# Fitting an antibody to an acid-rich surface

How does an antibody grip a surface crowded with carboxylates? Charged side chains are comfortable in water, and a binder that covers them has to make up for the water it displaces. This site, on a bacterial pyridoxamine 5'-phosphate oxidase N-terminal domain-containing protein, is mostly helical and rich in aspartate and glutamate, with lysines and a few hydrophobic residues mixed in.

The target sequence: MCLIYRFNVPNRFQNIQFRQEIFGWRYMELAEAMSLLTENHTAVAITVNKAGNPQSTVVTTGMVDGKLCWISRGRTIKVKNIERTGRATVTVLNLVTRRYVTVEGTAIISHWPEETDEIDDHVKLLKEVYIAMDRSPSQSDFEFSETMKEEKRTVISITPEFVYGSLTQR

The starting antibody Fv: VH: EVQLVESGGGLVQPGGSLRLSCATSGYTFDNYAMHWVRQAPGKGLEWVASIYPDKGKTNYNQRFKGRFTISLDKSKRTAYLQMNSLRAEDTAVYYCASGGYNYFDYWGQGTLVTVSS VL: DIQMTQSPSSLSASVGDRVTITCRASQSVRKGIFNRLHWYQQKPGKAPKVLISYAKTLESGVPSRFSGSGSGTDFTLTISSLQPEDFATYYCQHSRYTPKTFGQGTKVEIK

Predicted structure:
């Protein structure tokens, strides 16, 4: 299903008023979606495997510096798919109101760094994502850093290129 | 509880040598960088050297040009600063610090080194 | 070496005042998206204490009246409502290149 109108959307989606009247589904600017993306953290991440098939996984997300982020282990299938394609699609959900926003865009993986002077940079990023996921570290900053170093956690960041979904409560 | 305790400071004549120690406890020693930072009386802070335990990589402030050496003894959870060819301008409180590579989360209370005839 | 210049060198202020301290680097201390600029407080006779890392990240146990801002070469530490316990000297420090260097310090005195 591809309806197109001229107004601030790709050509394949130019008829946004028609979609709003029929489906509740529409493209939107990131700013319009920020409340849902920052207040809701249950999400489904979708990546494409070598066979061209979607693989979906439930993840916990947060917004950091305008990017939609989550934390993963460094060698999962999702990470391999993103390293190959450079892309991911993530739908963030409010399970109570059934509102949702899908973010589609370029995905970057921040692996545990090899250079020692970059480790602090990475741990700072992990901490920001952790907080943005609405998780309060019960640990001291020191203990948090130890855990992240031991597990060598990875950050996945999506730059939003297309933002769409339904903000209509159901 | 994280603790860093410096020792080995004192009075030494110009041209002399001194080894400072920093005993650590309350964290996993092998996961964190160790640093020395000094402060001359009435002056600001000056970074001296750093060492990262898992690879033993060291970085030095070039101002000390081979006179100072940072090292570790992992079995004792202790960092050292060997200071040679000391000069009057090396008179300072020497702090050890630990935590990240880039900034200094935890500090000891310092040990005074006085270089004077 | 990167020169770190703080302004002012000292100030006197009353309890409740908003205090602003600036730090200017002679070249950028940014690496990628990370501003490798950190702020410390030092009270007389005590070791320094980290307040803010990476320009704006408040360290654990640091009161929320402290905040940091800036990017690249120009950075600011702000105390929104000065308290008697904030009498101290404040230092900025970069970690972009070797050697790590500190600013000359800003002494904050309570009237």
């Amino acid at each position: 299903m591809c309806l197109i109108y001229r107004f601030n959307v790709p050509n394949r989606f130019q008829n946004i008023q028609f979609r709003q009247e029929i489906f509740g589904w529409r493209y939107m600017e990131l700013a319009e979606a920020m409340s849902l993306l920052t207040e809701n953290h249950t999400a489904v991440a979708i990546t494409v495997n070598k066979a061209g098939n979607p693989q979906s996984t439930v993840v916990t997300t947060g917004m950091v510096d305008g990017k939609l982020c989550w934390i993963s282990r460094g060698r999962t299938i999702k990470v391999k798919n993103i390293e190959r394609t450079g892309r991911a699609t993530v739908t963030v959900l409010n399970l109570v109101t059934r509102r949702y926003v899908t973010v589609e865009g370029t995905a970057i993986i921040s692996h545990w760094p090899e250079e020692t002077d970059e480790i602090d940079d990475h741990v700072k990023l992990l901490k920001e994502v952790y907080i943005a996921m609405d998780r309060s570290p019960s640990q001291s900053d020191f203990e948090f850093s130890e855990t992240m170093k031991e597990e060598k956690r990875t950050v996945i960041s999506i730059t939003p290129e297309f933002v769409y979904g339904s903000l209509t409560q159901r | 509880e994280v603790q860093l305790v410096e020792s080995g400071g004192g009075l030494v004549q110009p041209g002399g040598s001194l080894r400072l120690s920093c005993a650590t406890s309350g964290y996993t020693f092998d996961n964190y960088a160790m640093h020395w930072v000094r402060q001359a009386p009435g002056k600001g802070l000056e970074w001296v050297a750093s060492i990262y335990p898992d690879k033993g990589k060291t970085n030095y402030n070039q101002r000390f040009k081979g006179r100072f050496t940072i090292s570790l003894d992992k079995s004792k959870r202790t960092a050292y600063l060997q200071m040679n060819s000391l000069r009057a301008e090396d008179t300072a409180v020497y702090y050890c610090a630990s935590g990240g590579y880039n900034y200094f989360d935890y500090w000891g209370q310092g040990t005074l080194v006085t270089v004077s005839s | 070496d990167i020169q770190m210049t703080q302004s002012p060198s000292s100030l006197s202020a009353s309890v409740g005042d908003r205090v602003t301290i600036t730090c200017r680097a002679s070249q950028s201390v940014r690496k990628g998206i990370f501003n490798r600029l950190h702020w410390y407080q030092q009270k007389p006779g005590k070791a320094p204490k980290v307040l803010i890392s990476y320009a704006k990240t408040l360290e654990s146990g640091v009161p929320s009246r402290f905040s940091g801002s800036g990017s690249g070469t120009d950075f600011t530490l702000t105390i929104s409502s000065l308290q008697p316990e904030d009498f101290a000297t404040y230092y900025c420090q970069h970690s972009r290149y070797t050697p790590k260097t500190f600013g000359q310090g800003t002494k904050v005195e309570i009237k």

All structures and outcomes here are computed rather than measured, reflecting how a prediction model judges each interface. Each variant is made from the best design so far, the incumbent, and compared with it. Antibody residues are marked heavy or light, and unmarked residues belong to the target. Numbering runs sequentially along each chain, without an antibody numbering scheme.

## 1. Does light Y54K hurt or help binding?

It is predicted to hurt badly. Light Tyr54, in CDR-L2, lies against Asp120, Asp121 and Lys124 and hydrogen-bonds to Asp121. With lysine there, the model cannot place the antibody reliably. A positive charge might seem suited to those acids, but losing the ring and approaching Lys124 could outweigh the attraction. The starting design stays.

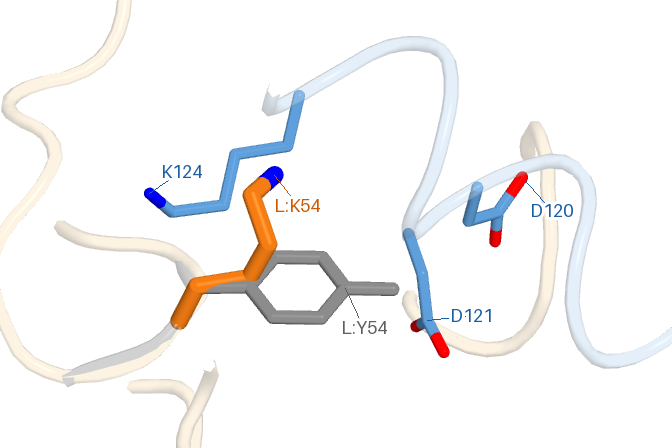
Light Y54K is laid onto the earlier pose near Asp120, Asp121 and Lys124, with the old side chain gray, the new one orange and target residues blue. Dashes in these pictures mark polar contacts in a single prediction; a bond that most other predictions lack is treated as absent in the text.

## 2. Is heavy N102L bad news for binding?

No, the prediction is neutral. Heavy Asn102, in CDR-H3, hydrogen-bonds to the backbone of Asp117. Leucine trades that bond for packing on the same residue and keeps the main-chain bond to Asp120. The trade appears even, and the swap is not kept.

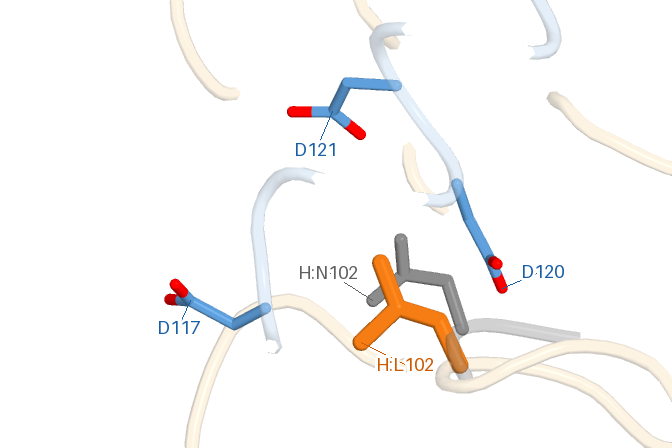
Heavy N102L is shown with Asp117, Asp120 and Asp121.

## 3. Does heavy Y27F + heavy N31D leave binding unchanged?

No, predicted binding goes down. In CDR-H1, heavy Phe27 fails to hold the tyrosine's contact with Phe142. Heavy Asp31 loses the backbone hydrogen bond to Lys149 and puts a negative charge beside Glu146. Either change could be responsible, and both are dropped.

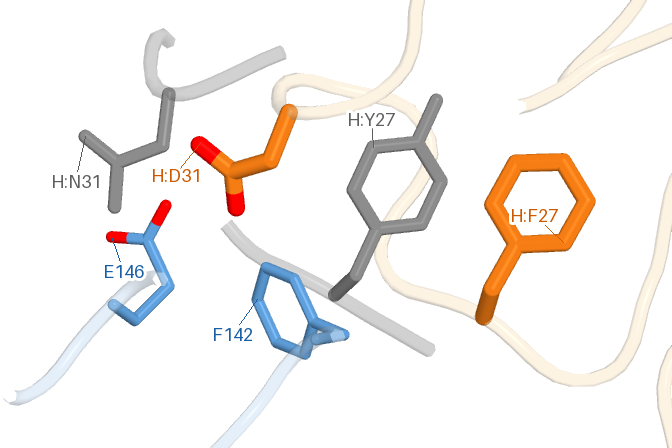
Heavy Y27F + heavy N31D is shown with Phe142 and Glu146.

## 4. Is the heavy Y32N variant a stronger or weaker binder than the incumbent?

A stronger one, the model predicts. Heavy Tyr32, in CDR-H1, rests on Phe142 and Glu146 and hydrogen-bonds to their backbone. The smaller asparagine bonds to Glu146 and Lys149. An amide can both donate and accept hydrogen bonds, which plausibly suits an acid next to a base. This variant becomes the incumbent.

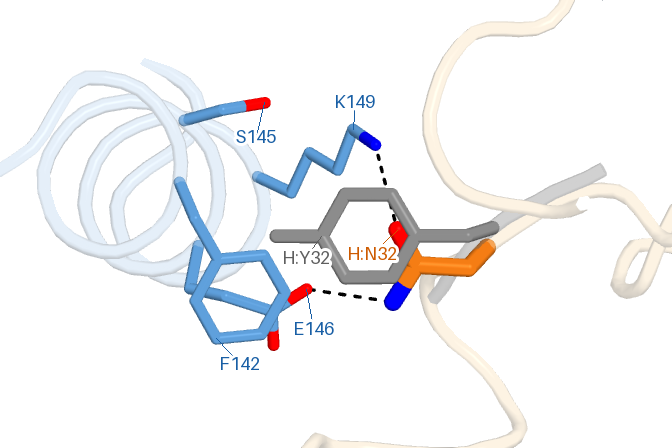
Heavy Y32N appears with Phe142, Ser145, Glu146 and Lys149.

## 5. Is light R36K an upgrade or a downgrade?

A predicted downgrade. Light Arg36, in CDR-L1, forms salt bridges with Asp117 and Asp121 and hydrogen-bonds to the Asp117 backbone. Lysine keeps only the Asp121 bridge, and light Lys31 also loses its bridge to Asp117. Arginine's broad guanidinium group probably spans these acids better than an amine can, and it stays.

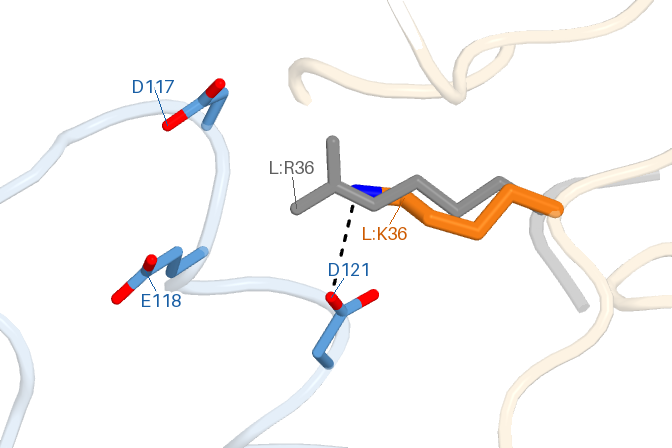
Light R36K appears with Asp117, Glu118 and Asp121.

## 6. What is the effect of heavy N31I?

Neutral, as computed. Heavy Asn31 touches Lys149 and bonds to it through the main chain. Isoleucine spreads across Glu146, Lys149 and Glu150 but gives up that bond, while heavy Asn102 loses a hydrogen bond to Asp120. Gains and losses seem to cancel, so the incumbent stands.

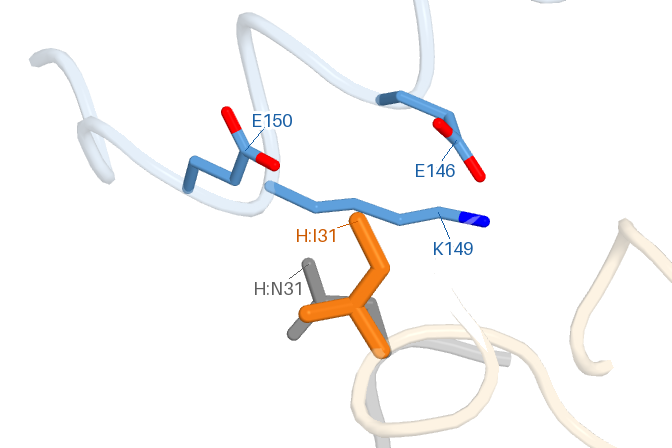
Heavy N31I is shown with Glu146, Lys149 and Glu150.

## 7. Does light K31N + light F34E hurt or help?

It hurts predicted binding severely. In the incumbent's CDR-L1, light Lys31 pairs with Asp117 and Glu118, and light Phe34 leans on Asp121. The variant has no trustworthy docked structure to inspect. Removing a positive charge and turning a ring into an acid probably makes the loop repel this patch, though the blame cannot be divided. Neither swap is kept.

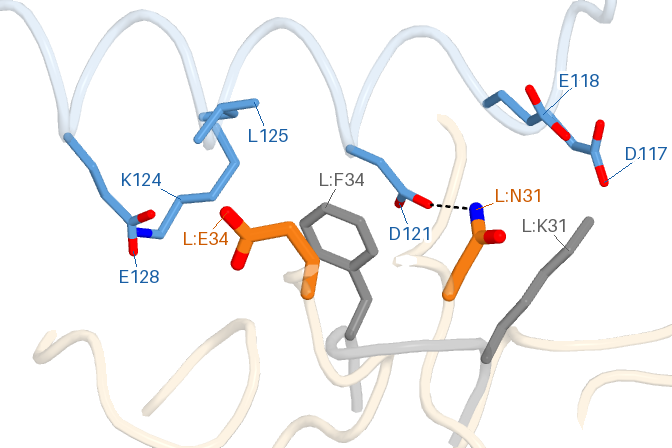
Light K31N + light F34E is shown with Asp117, Glu118, Asp121, Lys124, Leu125 and Glu128.

## 8. Is heavy N31L bad news for binding?

No, good news: predicted binding rises. Like isoleucine, leucine covers Glu146, Lys149 and Glu150, whose side chains offer hydrocarbon stems beneath their charged tips. It also preserves asparagine's backbone bond to Lys149, perhaps because it branches farther from the main chain than isoleucine does. Among other shifts, heavy Asn32 and heavy Asp105 settle onto Phe142 as heavy Val2 leaves it. The swap joins heavy Y32N in the incumbent.

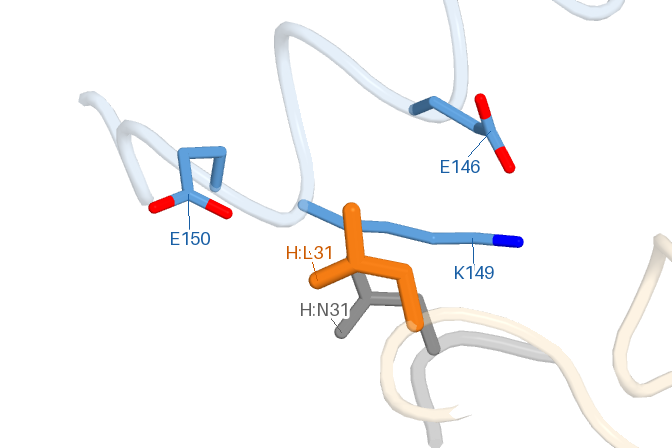
Heavy N31L is shown with Glu146, Lys149 and Glu150.

## 9. Does heavy D54H + light S60M leave binding unchanged?

No, modelled binding falls. Heavy position 54, in CDR-H2, makes no lasting target contact with either side chain. Light Ser60, in CDR-L2, hydrogen-bonds to the Asp141 backbone, and methionine gives that up while adding packing. Heavy Leu31 also loses its bond to Lys149. The missing hydroxyl is a plausible but unproven cause, and the pair is discarded.

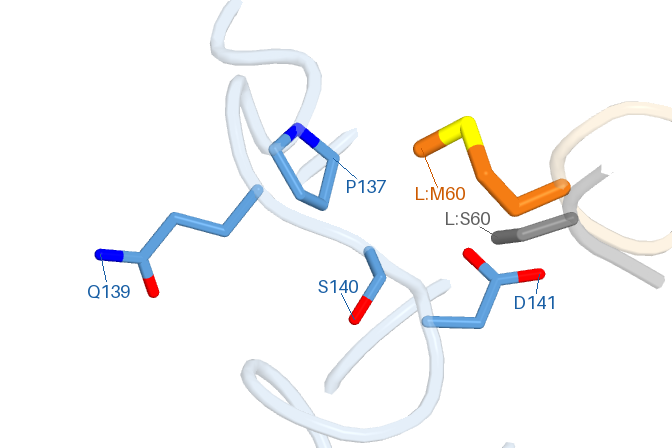
Light S60M appears with Pro137, Gln139, Ser140 and Asp141.

## 10. Does heavy Y52W make a stronger binder or a weaker one?

Neither; it is expected to bind about equally well. Heavy Tyr52, in CDR-H2, touches Thr116, and tryptophan extends to Ile119 and Lys149 too. But heavy Tyr101 loses its contacts with Ile119 and Lys149, so the larger ring may simply take over a neighbor's job. Tyrosine stays.

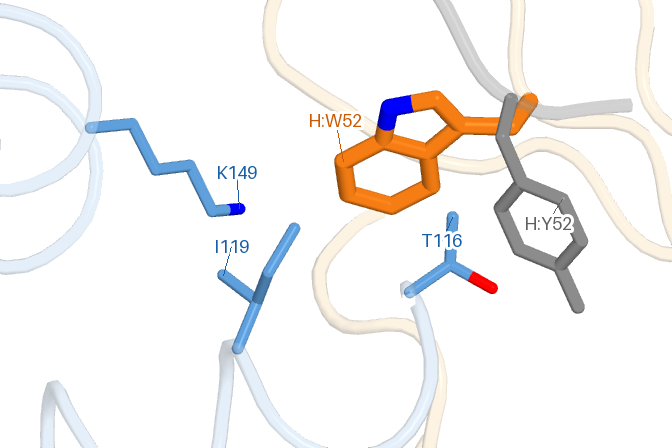
Heavy Y52W appears with Thr116, Ile119 and Lys149.

## 11. Is heavy Y106S an upgrade or a downgrade?

A downgrade, by prediction. Heavy Tyr106, in CDR-H3, sits against Phe142, whereas serine makes no stable contact. Heavy Asp105 slips off Phe142 as well. Heavy Val2 returns to that ring but apparently cannot replace an aromatic partner. The incumbent holds.

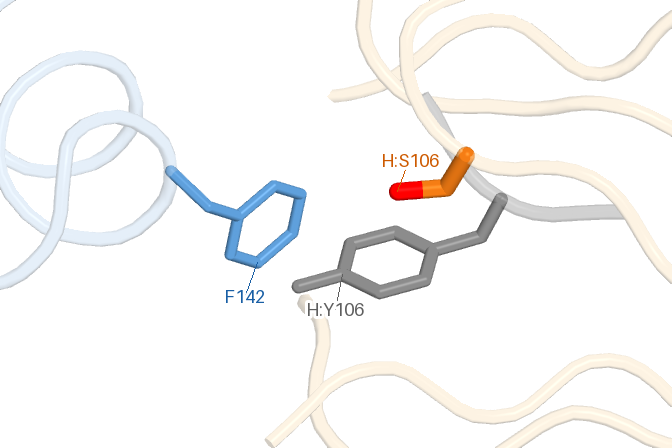
Heavy Y106S is shown with Phe142.

## 12. What does heavy D105W + light Y54D do for binding?

The predicted effect is neutral. In CDR-H3, heavy Trp105 keeps aspartate's contact with Phe142 and adds Asp141. Light Asp54 forms a salt bridge with Lys124, but replaces tyrosine's hydrogen bonding to Asp121 with a close approach of like charges. These effects may offset each other, so neither swap is shown to be harmless alone. Both are left behind.

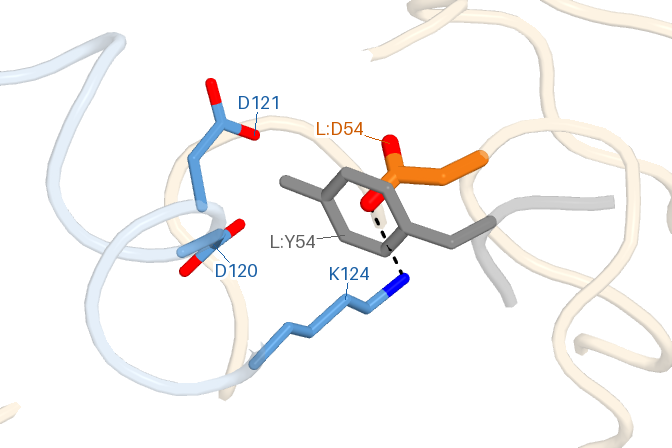
Light Y54D is shown with Asp120, Asp121 and Lys124.

## 13. Does heavy Y103H + heavy D105G hurt or help?

It hurts in the model. Heavy Tyr103 presses against Asp120, which histidine only grazes, and glycine removes heavy Asp105's contact with Phe142. Thinner packing or a floppier CDR-H3 could explain the decline. The incumbent is retained.

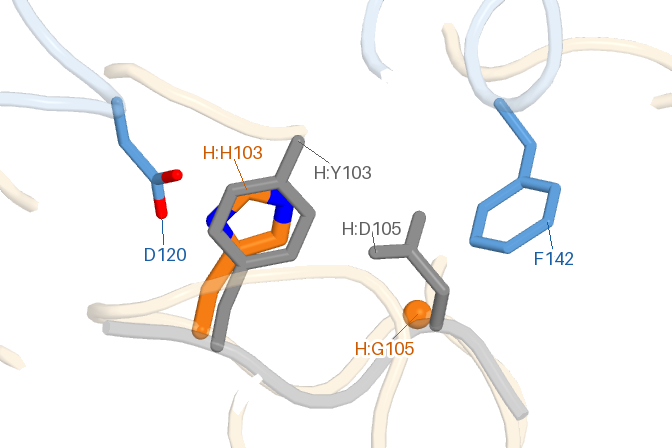
Heavy Y103H + heavy D105G appears with Asp120 and Phe142.

## 14. Is light L58K bad news for binding?

No, computed binding is about the same. Light Leu58, in CDR-L2, only brushes Asp141, and lysine does likewise without forming a salt bridge. The position seems too peripheral for the charge to matter, and leucine stays.

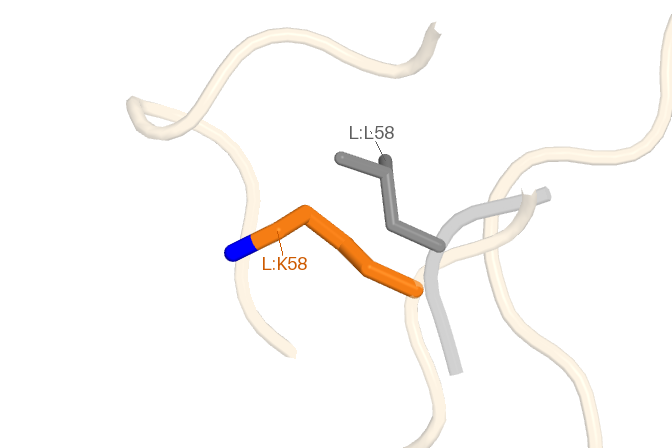
Light L58K is shown with no target residue close enough to draw.

## 15. Does light Y54F + light E59N leave binding unchanged?

No, predicted binding goes up. Light Phe54 keeps the ring against Asp120, Asp121 and Lys124 while shedding tyrosine's hydrogen bonds. Light Asn59, also in CDR-L2, removes a negative charge near Asp141. Elsewhere, light Ile33 gains contact with Asp65, and light Phe34 with Glu128. Relief of repulsion is a reasonable explanation, but neither swap is tested alone. Both are carried forward.

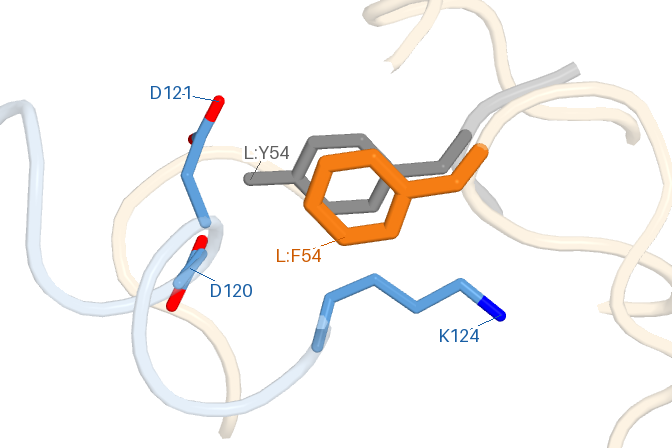
Light Y54F is shown with Asp120, Asp121 and Lys124.

## What this target wants

The best design combines heavy N31L + heavy Y32N + light Y54F + light E59N. Its interface is confidently modelled, and it is predicted to bind far better than the start.

Its sequence: VH: EVQLVESGGGLVQPGGSLRLSCATSGYTFDLNAMHWVRQAPGKGLEWVASIYPDKGKTNYNQRFKGRFTISLDKSKRTAYLQMNSLRAEDTAVYYCASGGYNYFDYWGQGTLVTVSS VL: DIQMTQSPSSLSASVGDRVTITCRASQSVRKGIFNRLHWYQQKPGKAPKVLISFAKTLNSGVPSRFSGSGSGTDFTLTISSLQPEDFATYYCQHSRYTPKTFGQGTKVEIK

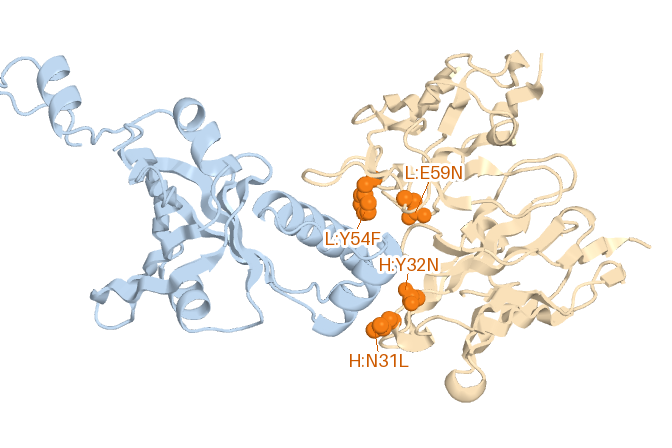
The final complex shows the target in pale blue and the binder in pale orange, with side chains that differ from the start as orange spheres.

Around Asp117, Glu118 and Asp121, the predictions favor well-placed positive charge: arginine over lysine at light 36, and probably lysine at light 31. Toward Lys124 they favor aromatic rings at light 34 and light 54, and the best design manages without the latter's hydroxyl. Light 31 and light 34 are tested only together.

Around Glu146 and Lys149, they favor leucine at heavy 31 to cover the side-chain stems and a compact amide at heavy 32 to form hydrogen bonds. Phe142 appears to want the ring of heavy Tyr106. Paired swaps more tentatively support tyrosine at heavy 103, serine at light 60 and a neutral residue at light 59.

The predictions argue against lysine at light 54, against thinning the packing on Phe142 and, less directly, against crowding acids beside the target's own. Extra bulk or charge shows no predicted benefit where it merely displaces a neighbor or falls short of a partner.